A tryptophan on a helix of the target, a PD(D/E)XK endonuclease domain-containing protein, is the landmark of this binding site. On one side of it runs a strip of nonpolar side chains, and on the other lies a polar patch of loops and strand ends. The binder is a helical miniprotein of 68 residues. Every structure and every verdict on binding here comes from computation, and none from experiment.

Target sequence: MEISEVHKWERAVTMLLNVLGWDLEWVGKEDKSWDAEGYSMYNRKVVIEMKFRDKYYEEKLLEKYKYDKLMELPDDIIKIYFVNDPKANYMFWLDKIDMPEPTELYCPSTTIWNSKKIKKQVYLLKENMASRINLNTN

Starting binder sequence: MDKRLKRFIKEFIIEGLSMIDKDNEDFKELLSERIDELSEVLEEMANSRKDKRVVIKVRERLEDFLAQ

In silico complex, binder last:
Amino acid sequence: MEISEVHKWERAVTMLLNVLGWDLEWVGKEDKSWDAEGYSMYNRKVVIEMKFRDKYYEEKLLEKYKYDKLMELPDDIIKIYFVNDPKANYMFWLDKIDMPEPTELYCPSTTIWNSKKIKKQVYLLKENMASRINLNTN
Amino acid sequence: MDKRLKRFIKEFIIEGLSMIDKDNEDFKELLSERIDELSEVLEEMANSRKDKRVVIKVRERLEDFLAQ
Repeated sequence: MEISEVHKWERAVTMLLNVLGWDLEWVGKEDKSWDAEGYSMYNRKVVIEMKFRDKYYEEKLLEKYKYDKLMELPDDIIKIYFVNDPKANYMFWLDKIDMPEPTELYCPSTTIWNSKKIKKQVYLLKENMASRINLNTN
Repeated sequence: MDKRLKRFIKEFIIEGLSMIDKDNEDFKELLSERIDELSEVLEEMANSRKDKRVVIKVRERLEDFLAQ
């Protein structure tokens, strides 16, 4: 997926959450390690990292370096990992889940353009660790 | 606009709105404040006449919710 298309998805998710009562700003163009920031519908400070996958995998991949960057933020900021795939939308409330042990996988580098795969530390998050946005409860 | 993204937007709106009490005036005020910005962003993302029709239909659904 091209960078411009990823940005369209990020903006769409940000905007749609705002329709549901969140108060978010899309920051995906900025030099930040997350894609949206602001306040949840319950007026709590949040940051959201977003991932859009073309294929369904039972375990959702989060790169450890990304997780570490998010968790550097103050404890009063809720850190959310949002995943969209062909099956559903998933919200991982990173402050609330027991992270599994990291593992090593070969992943694309930080650039999505035909990137070489490199060995990275990742978390493989089971689907049941997420809260679903009940957009597809049926 | 990508077909998968269009479907996601429609489902997000339809299902999201169905979870919200139609008598929730605080939510309706919030939605009315944001509906123009939402329409603007969706129009920016639209690349075809079919995309623009989807944007119009999404806005109409939101306006219908506000009118309840």

The tryptophan is target W9, and the strip continues through V13, M15, L16, L17, V19 and L20. The binder's first helix lays F8 and F12 along it and sends R4 into the polar patch. Its second helix adds L38 to the strip, while R34 and E44 form salt bridges with target D23 and R11, respectively. Each variant is made from the working design, the best so far, and compared with it.

Binding is first evaluated for R to M at position 34 together with M to Y at position 45, a pair predicted to hurt it. Binder R34 had paired with target D23 and hydrogen-bonded to the backbone of target N18 and W22, while binder M45 lay against target K8. Methionine cannot replace those polar bonds, and tyrosine needs more room than methionine. However, the variant has no reliable modelled pose, and neither swap can be blamed alone.

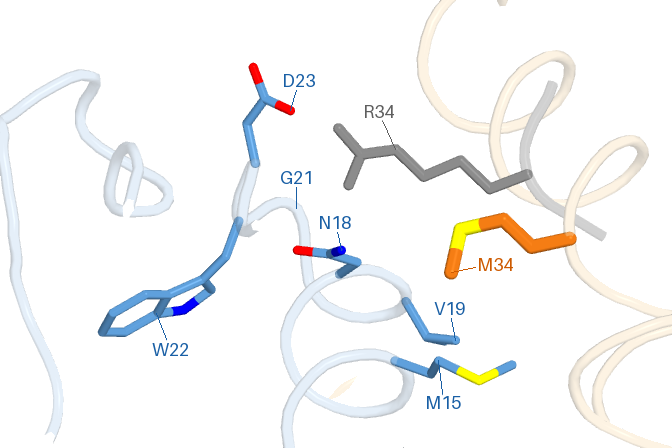
R to M at binder position 34 near target N18, W22 and D23, with the old side chain gray, the new one orange and target residues blue. Dashes in these pictures mark polar contacts in a single prediction; the discussion ignores those that don't recur across predictions.

The variant with F to Y at position 8 is predicted to bind the target worse. Binder F8 sits among target W9, V13, L16 and N89, in mostly nonpolar surroundings. An added hydroxyl may have to shed water there without finding a partner, though the variant cannot be placed firmly enough to tell.

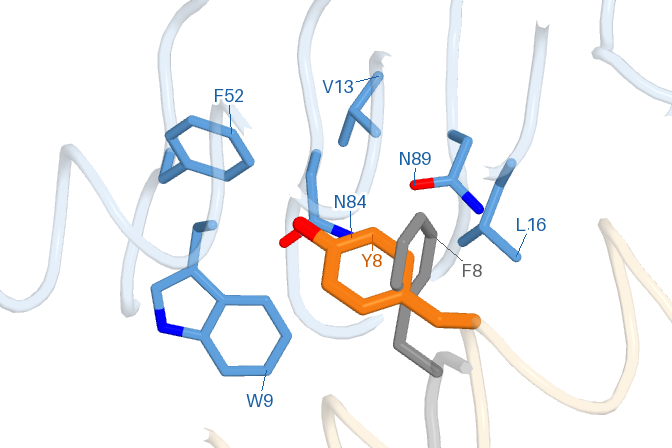
F to Y at binder position 8, beside target W9, V13, L16 and N89.

With R to K at position 4, the binder is expected to grip less well. Arginine here rests on target W9 and D85, forms a salt bridge with D54, and hydrogen-bonds to N84 and the backbone of R53. Lysine keeps the charge but lacks the flat guanidinium group that donates hydrogen bonds in several directions. Its pose is uncertain, but the result suggests that charge alone does not reproduce what arginine does.

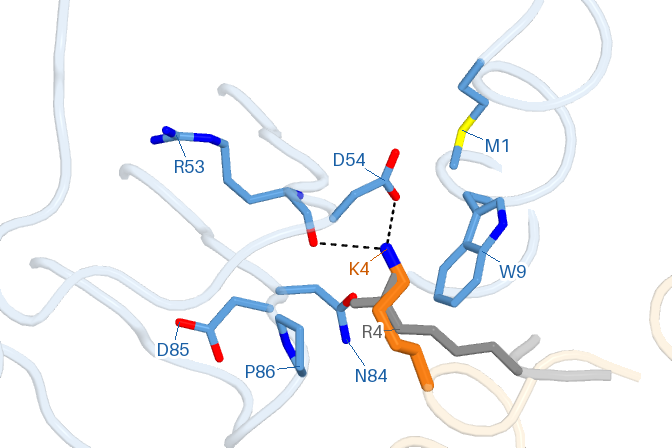
R to K at binder position 4, with target W9, R53, D54 and N84.

Swapping L to M at position 31 helps predicted binding greatly, and this variant becomes the working design. Both side chains, on the second helix, only graze target V19. The changes appear elsewhere: binder R7 gains a hydrogen bond to the backbone of target P86, and binder D2 no longer sits near the like charge of target E5. Binder F8 gains contact with target A12 and trades its packing on target N89 for a backbone hydrogen bond. Flexible methionine may let the helices settle differently, but its own contact does not explain the gain.

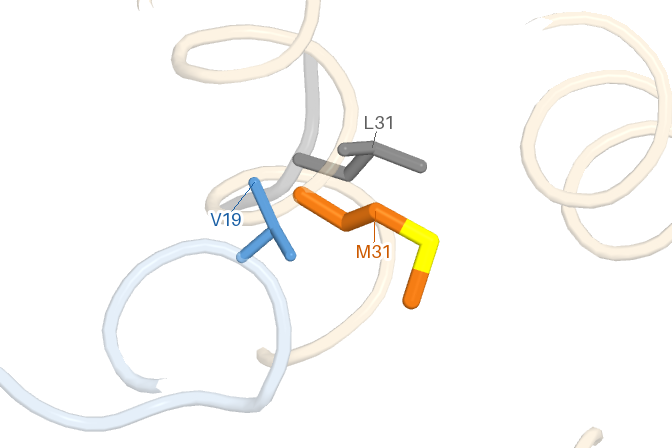
L to M at binder position 31, next to target V19.

The variant with R to E at position 4 binds far worse in the model. Glutamate gives up the contacts with target W9, R53, D54 and N84 and merely brushes P86. Binder F8 also loses its newly gained contacts. A negative charge is probably unwelcome in a patch that already holds target D54 and D85.

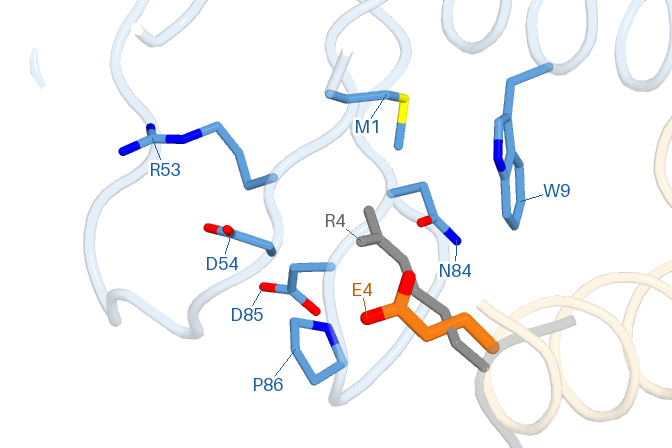
R to E at binder position 4, with target W9, D54, D85 and P86.

With L to V at position 38, the computed grip is about the same, and leucine stays. The smaller valine reaches the same target residues, M15, L16 and V19, while binder L42 picks up contact with target L16. This part of the strip seems to accept either size of aliphatic side chain.

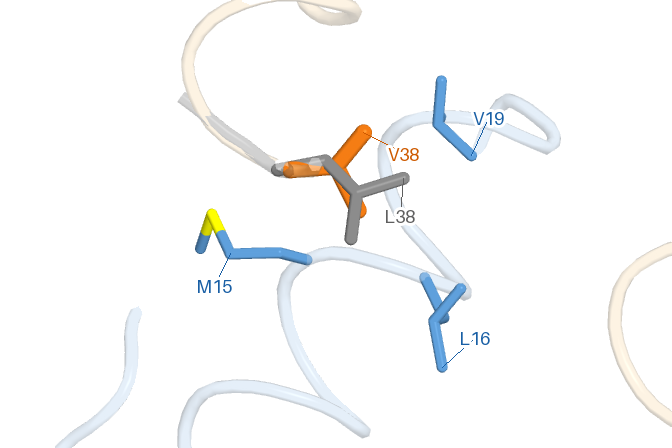
L to V at binder position 38, facing target M15, L16 and V19.

Evaluated next is R to Q at position 4, which hurts predicted binding. Glutamine keeps hydrogen bonds to target N84 and the R53 backbone, and fits against W9, D85 and P86. Being neutral, it loses the salt bridge to target D54, and binder E11 also loses a hydrogen bond to the backbone of target N89. Either loss could contribute.

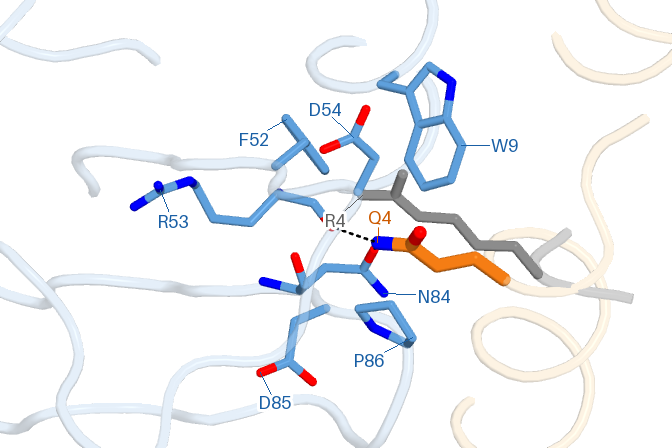
R to Q at binder position 4, among target W9, R53, D54, N84 and P86.

For the variant with R to S at position 4, predicted binding is about the same, so arginine remains. Serine makes no lasting contact with the target, but neighbouring binder K3 now lies against target W9 and hydrogen-bonds to target N84. A small side chain apparently leaves room for a neighbour to take over part of the job. An unchanged outcome can thus conceal a rearranged interface.

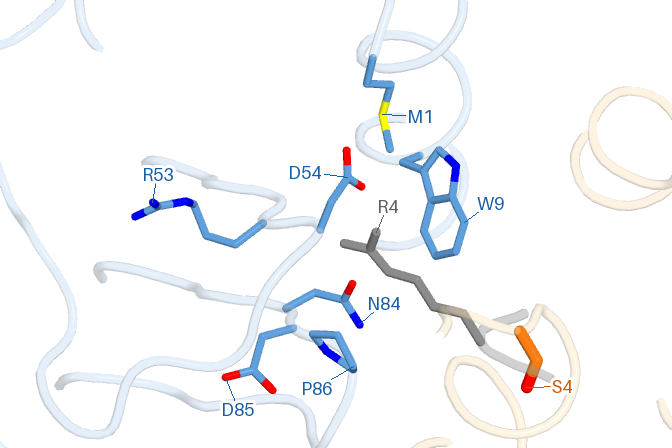
R to S at binder position 4, near target W9, D54 and N84.

With R to E at position 34 and V to R at position 41, the binder is predicted to grip far worse, and no dependable pose emerges. The first swap puts an acid where arginine had paired with target D23. The second puts a long cation where valine had nestled against target R11 and A12. Like charges could repel at either place, and this variant cannot separate the effects.

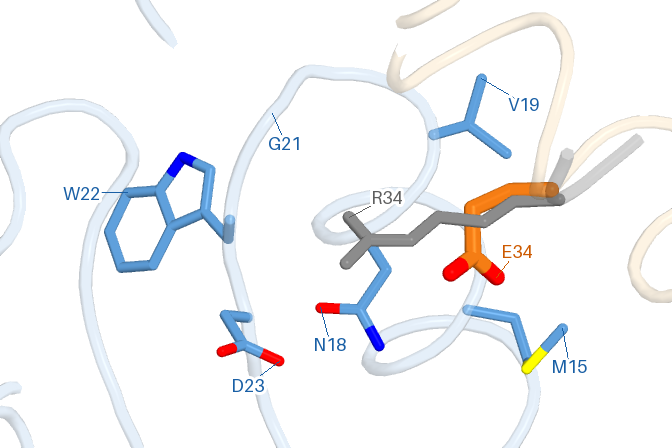
R to E at binder position 34, with target N18, W22 and D23.

Swapping R to F at position 4 hurts computed binding badly. The ring touches target W9, D54 and P86, but can form neither the salt bridge nor the hydrogen bonds. It probably covers polar groups without satisfying them, and, unlike serine, may be too bulky to let binder K3 step in.

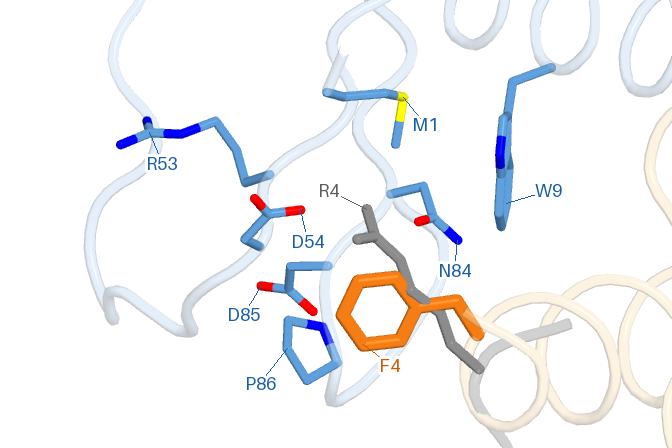
R to F at binder position 4, beside target W9, D54 and P86.

The variant with V to A at position 58 is predicted to bind better and becomes the working design, retaining M31. This position is on the binder's third helix, and neither residue holds a contact with the target. Alanine favors a helix more than the β-branched valine does, so the fold may benefit, but the contacts offer no explanation.

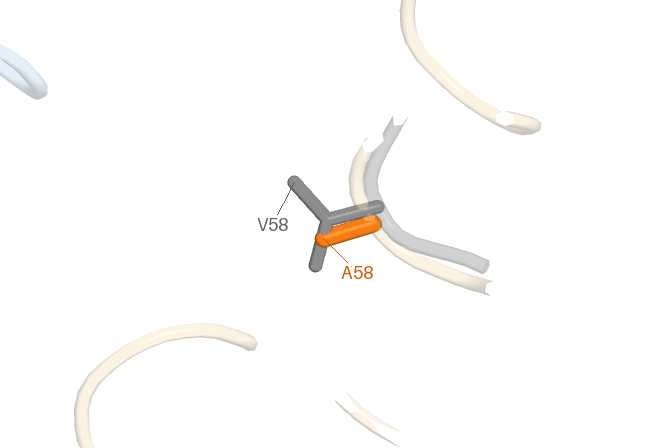
V to A at binder position 58, with no target residue close enough to be drawn.

With E to K at position 44, the modelled grip is about the same, and the swap is not kept. The salt bridge to target R11 disappears, and lysine only skims target K8. Elsewhere, binder F27 gains contact with target L20. The bridge may be worth little, as is common for ion pairs exposed to water, or the new packing may offset its loss.

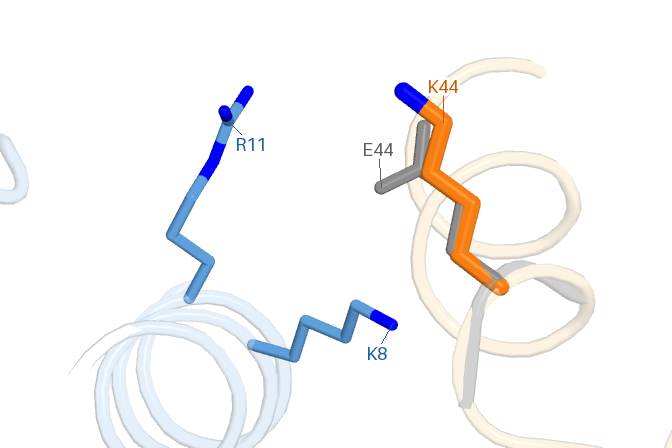
E to K at binder position 44, near target K8 and R11.

Evaluated together, I to L at position 13 and I to D at position 14 help predicted binding, and both enter the working design. On the first helix, I13 had pressed against target L16, whereas leucine only lightly meets target L16 and L20. Position 14 has no stable target contact before or after. Binder L5 also loses its contact with target W9, and binder E11 a hydrogen bond to target N89, so the contacts do not account for the improvement. The cause may lie within the binder, and neither swap can take the credit alone.

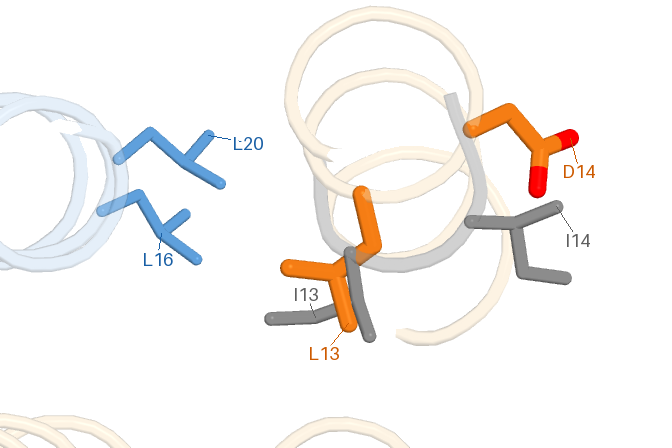
I to L at binder position 13 and I to D at position 14, with target L16 and L20.

The variant with E to D at position 15 and V to A at position 41 is expected to bind about as well, and is set aside. Aspartate stays against target R132 and adds packing on target I133, plus a hydrogen bond to its backbone. Alanine exchanges valine's fit against target R11 and A12 for glancing contact with A12 and M15. Binder L30 and M31 also settle onto target G21 and V19. Gains and losses may cancel, or each swap may matter little.

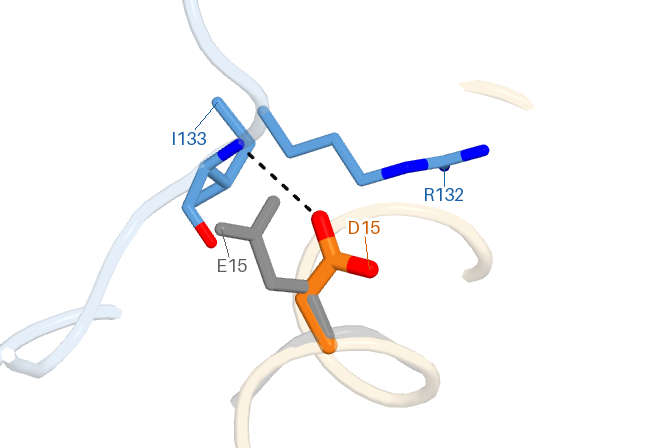
E to D at binder position 15, beside target R132 and I133.

With F to Y at position 12, the predicted grip is far worse. Binder F12 occupies a largely hydrophobic hollow formed by target V13, L16, L17, F82 and N89. Tyrosine leaves V13, F82 and N89 for target L20 and I133, and hydrogen-bonds to the backbone of target L16 and L17. Along the helix, binder F8 loses target W9 and A12, and binder R4 loses its bond to target N84. The hydroxyl seems to draw the ring out of its seat, at a cost the new contacts do not repay.

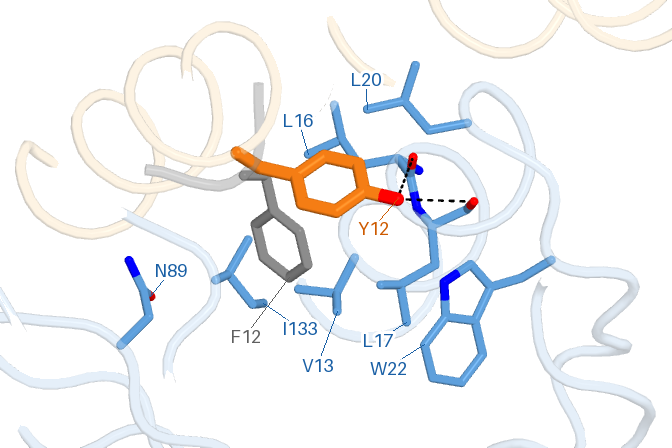
F to Y at binder position 12, among target V13, L16, L17, L20 and I133.

Swapping R to F at position 4, now in a working design that also carries L13, D14 and A58, hurts predicted binding. The ring meets only target P86, giving up arginine's packing on target W9 and D85 and all its polar bonds. Binder E11 regains a hydrogen bond to target N89. The penalty is smaller than on the earlier background, but points the same way.

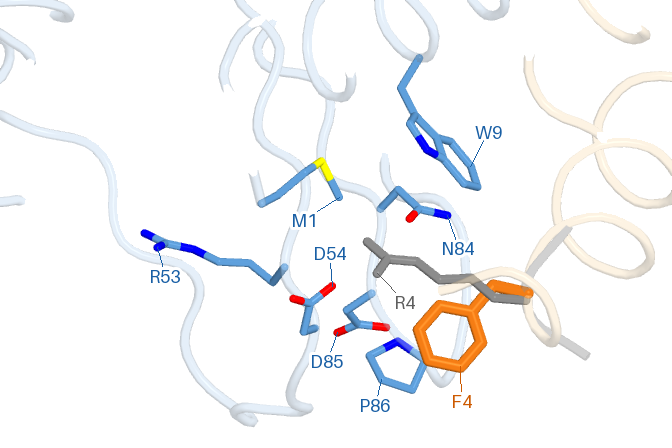
R to F at binder position 4, with target W9, D54, D85 and P86.

The variant with R to N at position 34 binds about the same in the model, and arginine stays. Asparagine loses the salt bridge to target D23 and the bonds to the N18 and W22 backbone, and instead lies against target M15, N18 and V19. Binder E11 gains a hydrogen bond to target N89, and binder M31 closer contact with target V19. Arginine's polar network therefore looks replaceable, which cautions against blaming its loss alone for the earlier double swaps at this position.

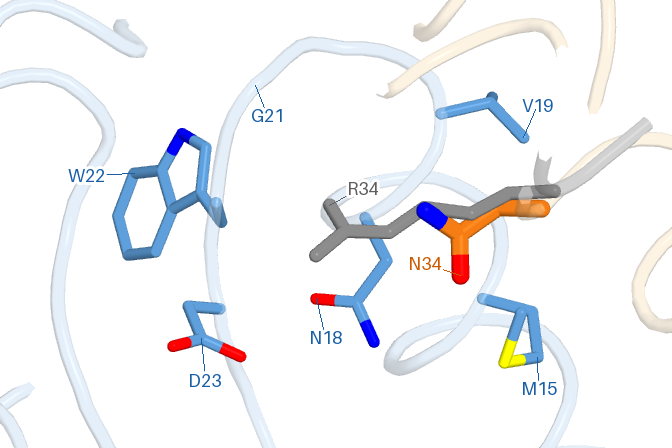
R to N at binder position 34, near target M15, N18, V19 and D23.

The best design overall carries I to L at position 13, I to D at position 14, L to M at position 31 and V to A at position 58. It is predicted to bind far better than the start, and its interface is modelled with confidence.

Final binder sequence: MDKRLKRFIKEFLDEGLSMIDKDNEDFKELMSERIDELSEVLEEMANSRKDKRVVIKARERLEDFLAQ

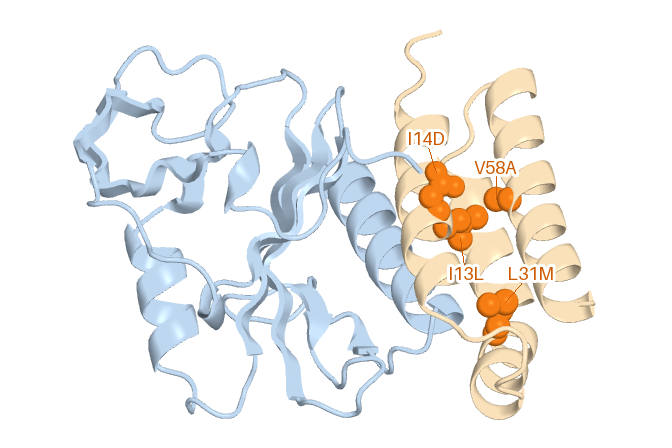
The whole final complex, with the target pale blue, the binder pale orange and the side chains that differ from the start as orange spheres.

Against this target, the predictions favor phenylalanine at binder positions 8 and 12, covering the nonpolar surface from target W9 to L17 and F82. At binder position 4 they favor arginine, which combines packing on target W9, a salt bridge to D54 and hydrogen bonds to R53 and N84. Of its replacements only serine holds level, apparently with help from binder K3.

The second helix has more freedom. Leucine or valine at position 38 covers target M15, L16 and V19, and either salt bridge can go at little predicted cost, with asparagine at position 34 or lysine at position 44. The computed gains come from residues that make little or no contact with the target: binder M31, A58, and L13 together with D14. The predictions thus favor keeping the central contacts and varying their surroundings, while avoiding tyrosine at positions 8 and 12, lysine, glutamine, glutamate or phenylalanine at position 4, and the binder pairings of M34 with Y45 and E34 with R41.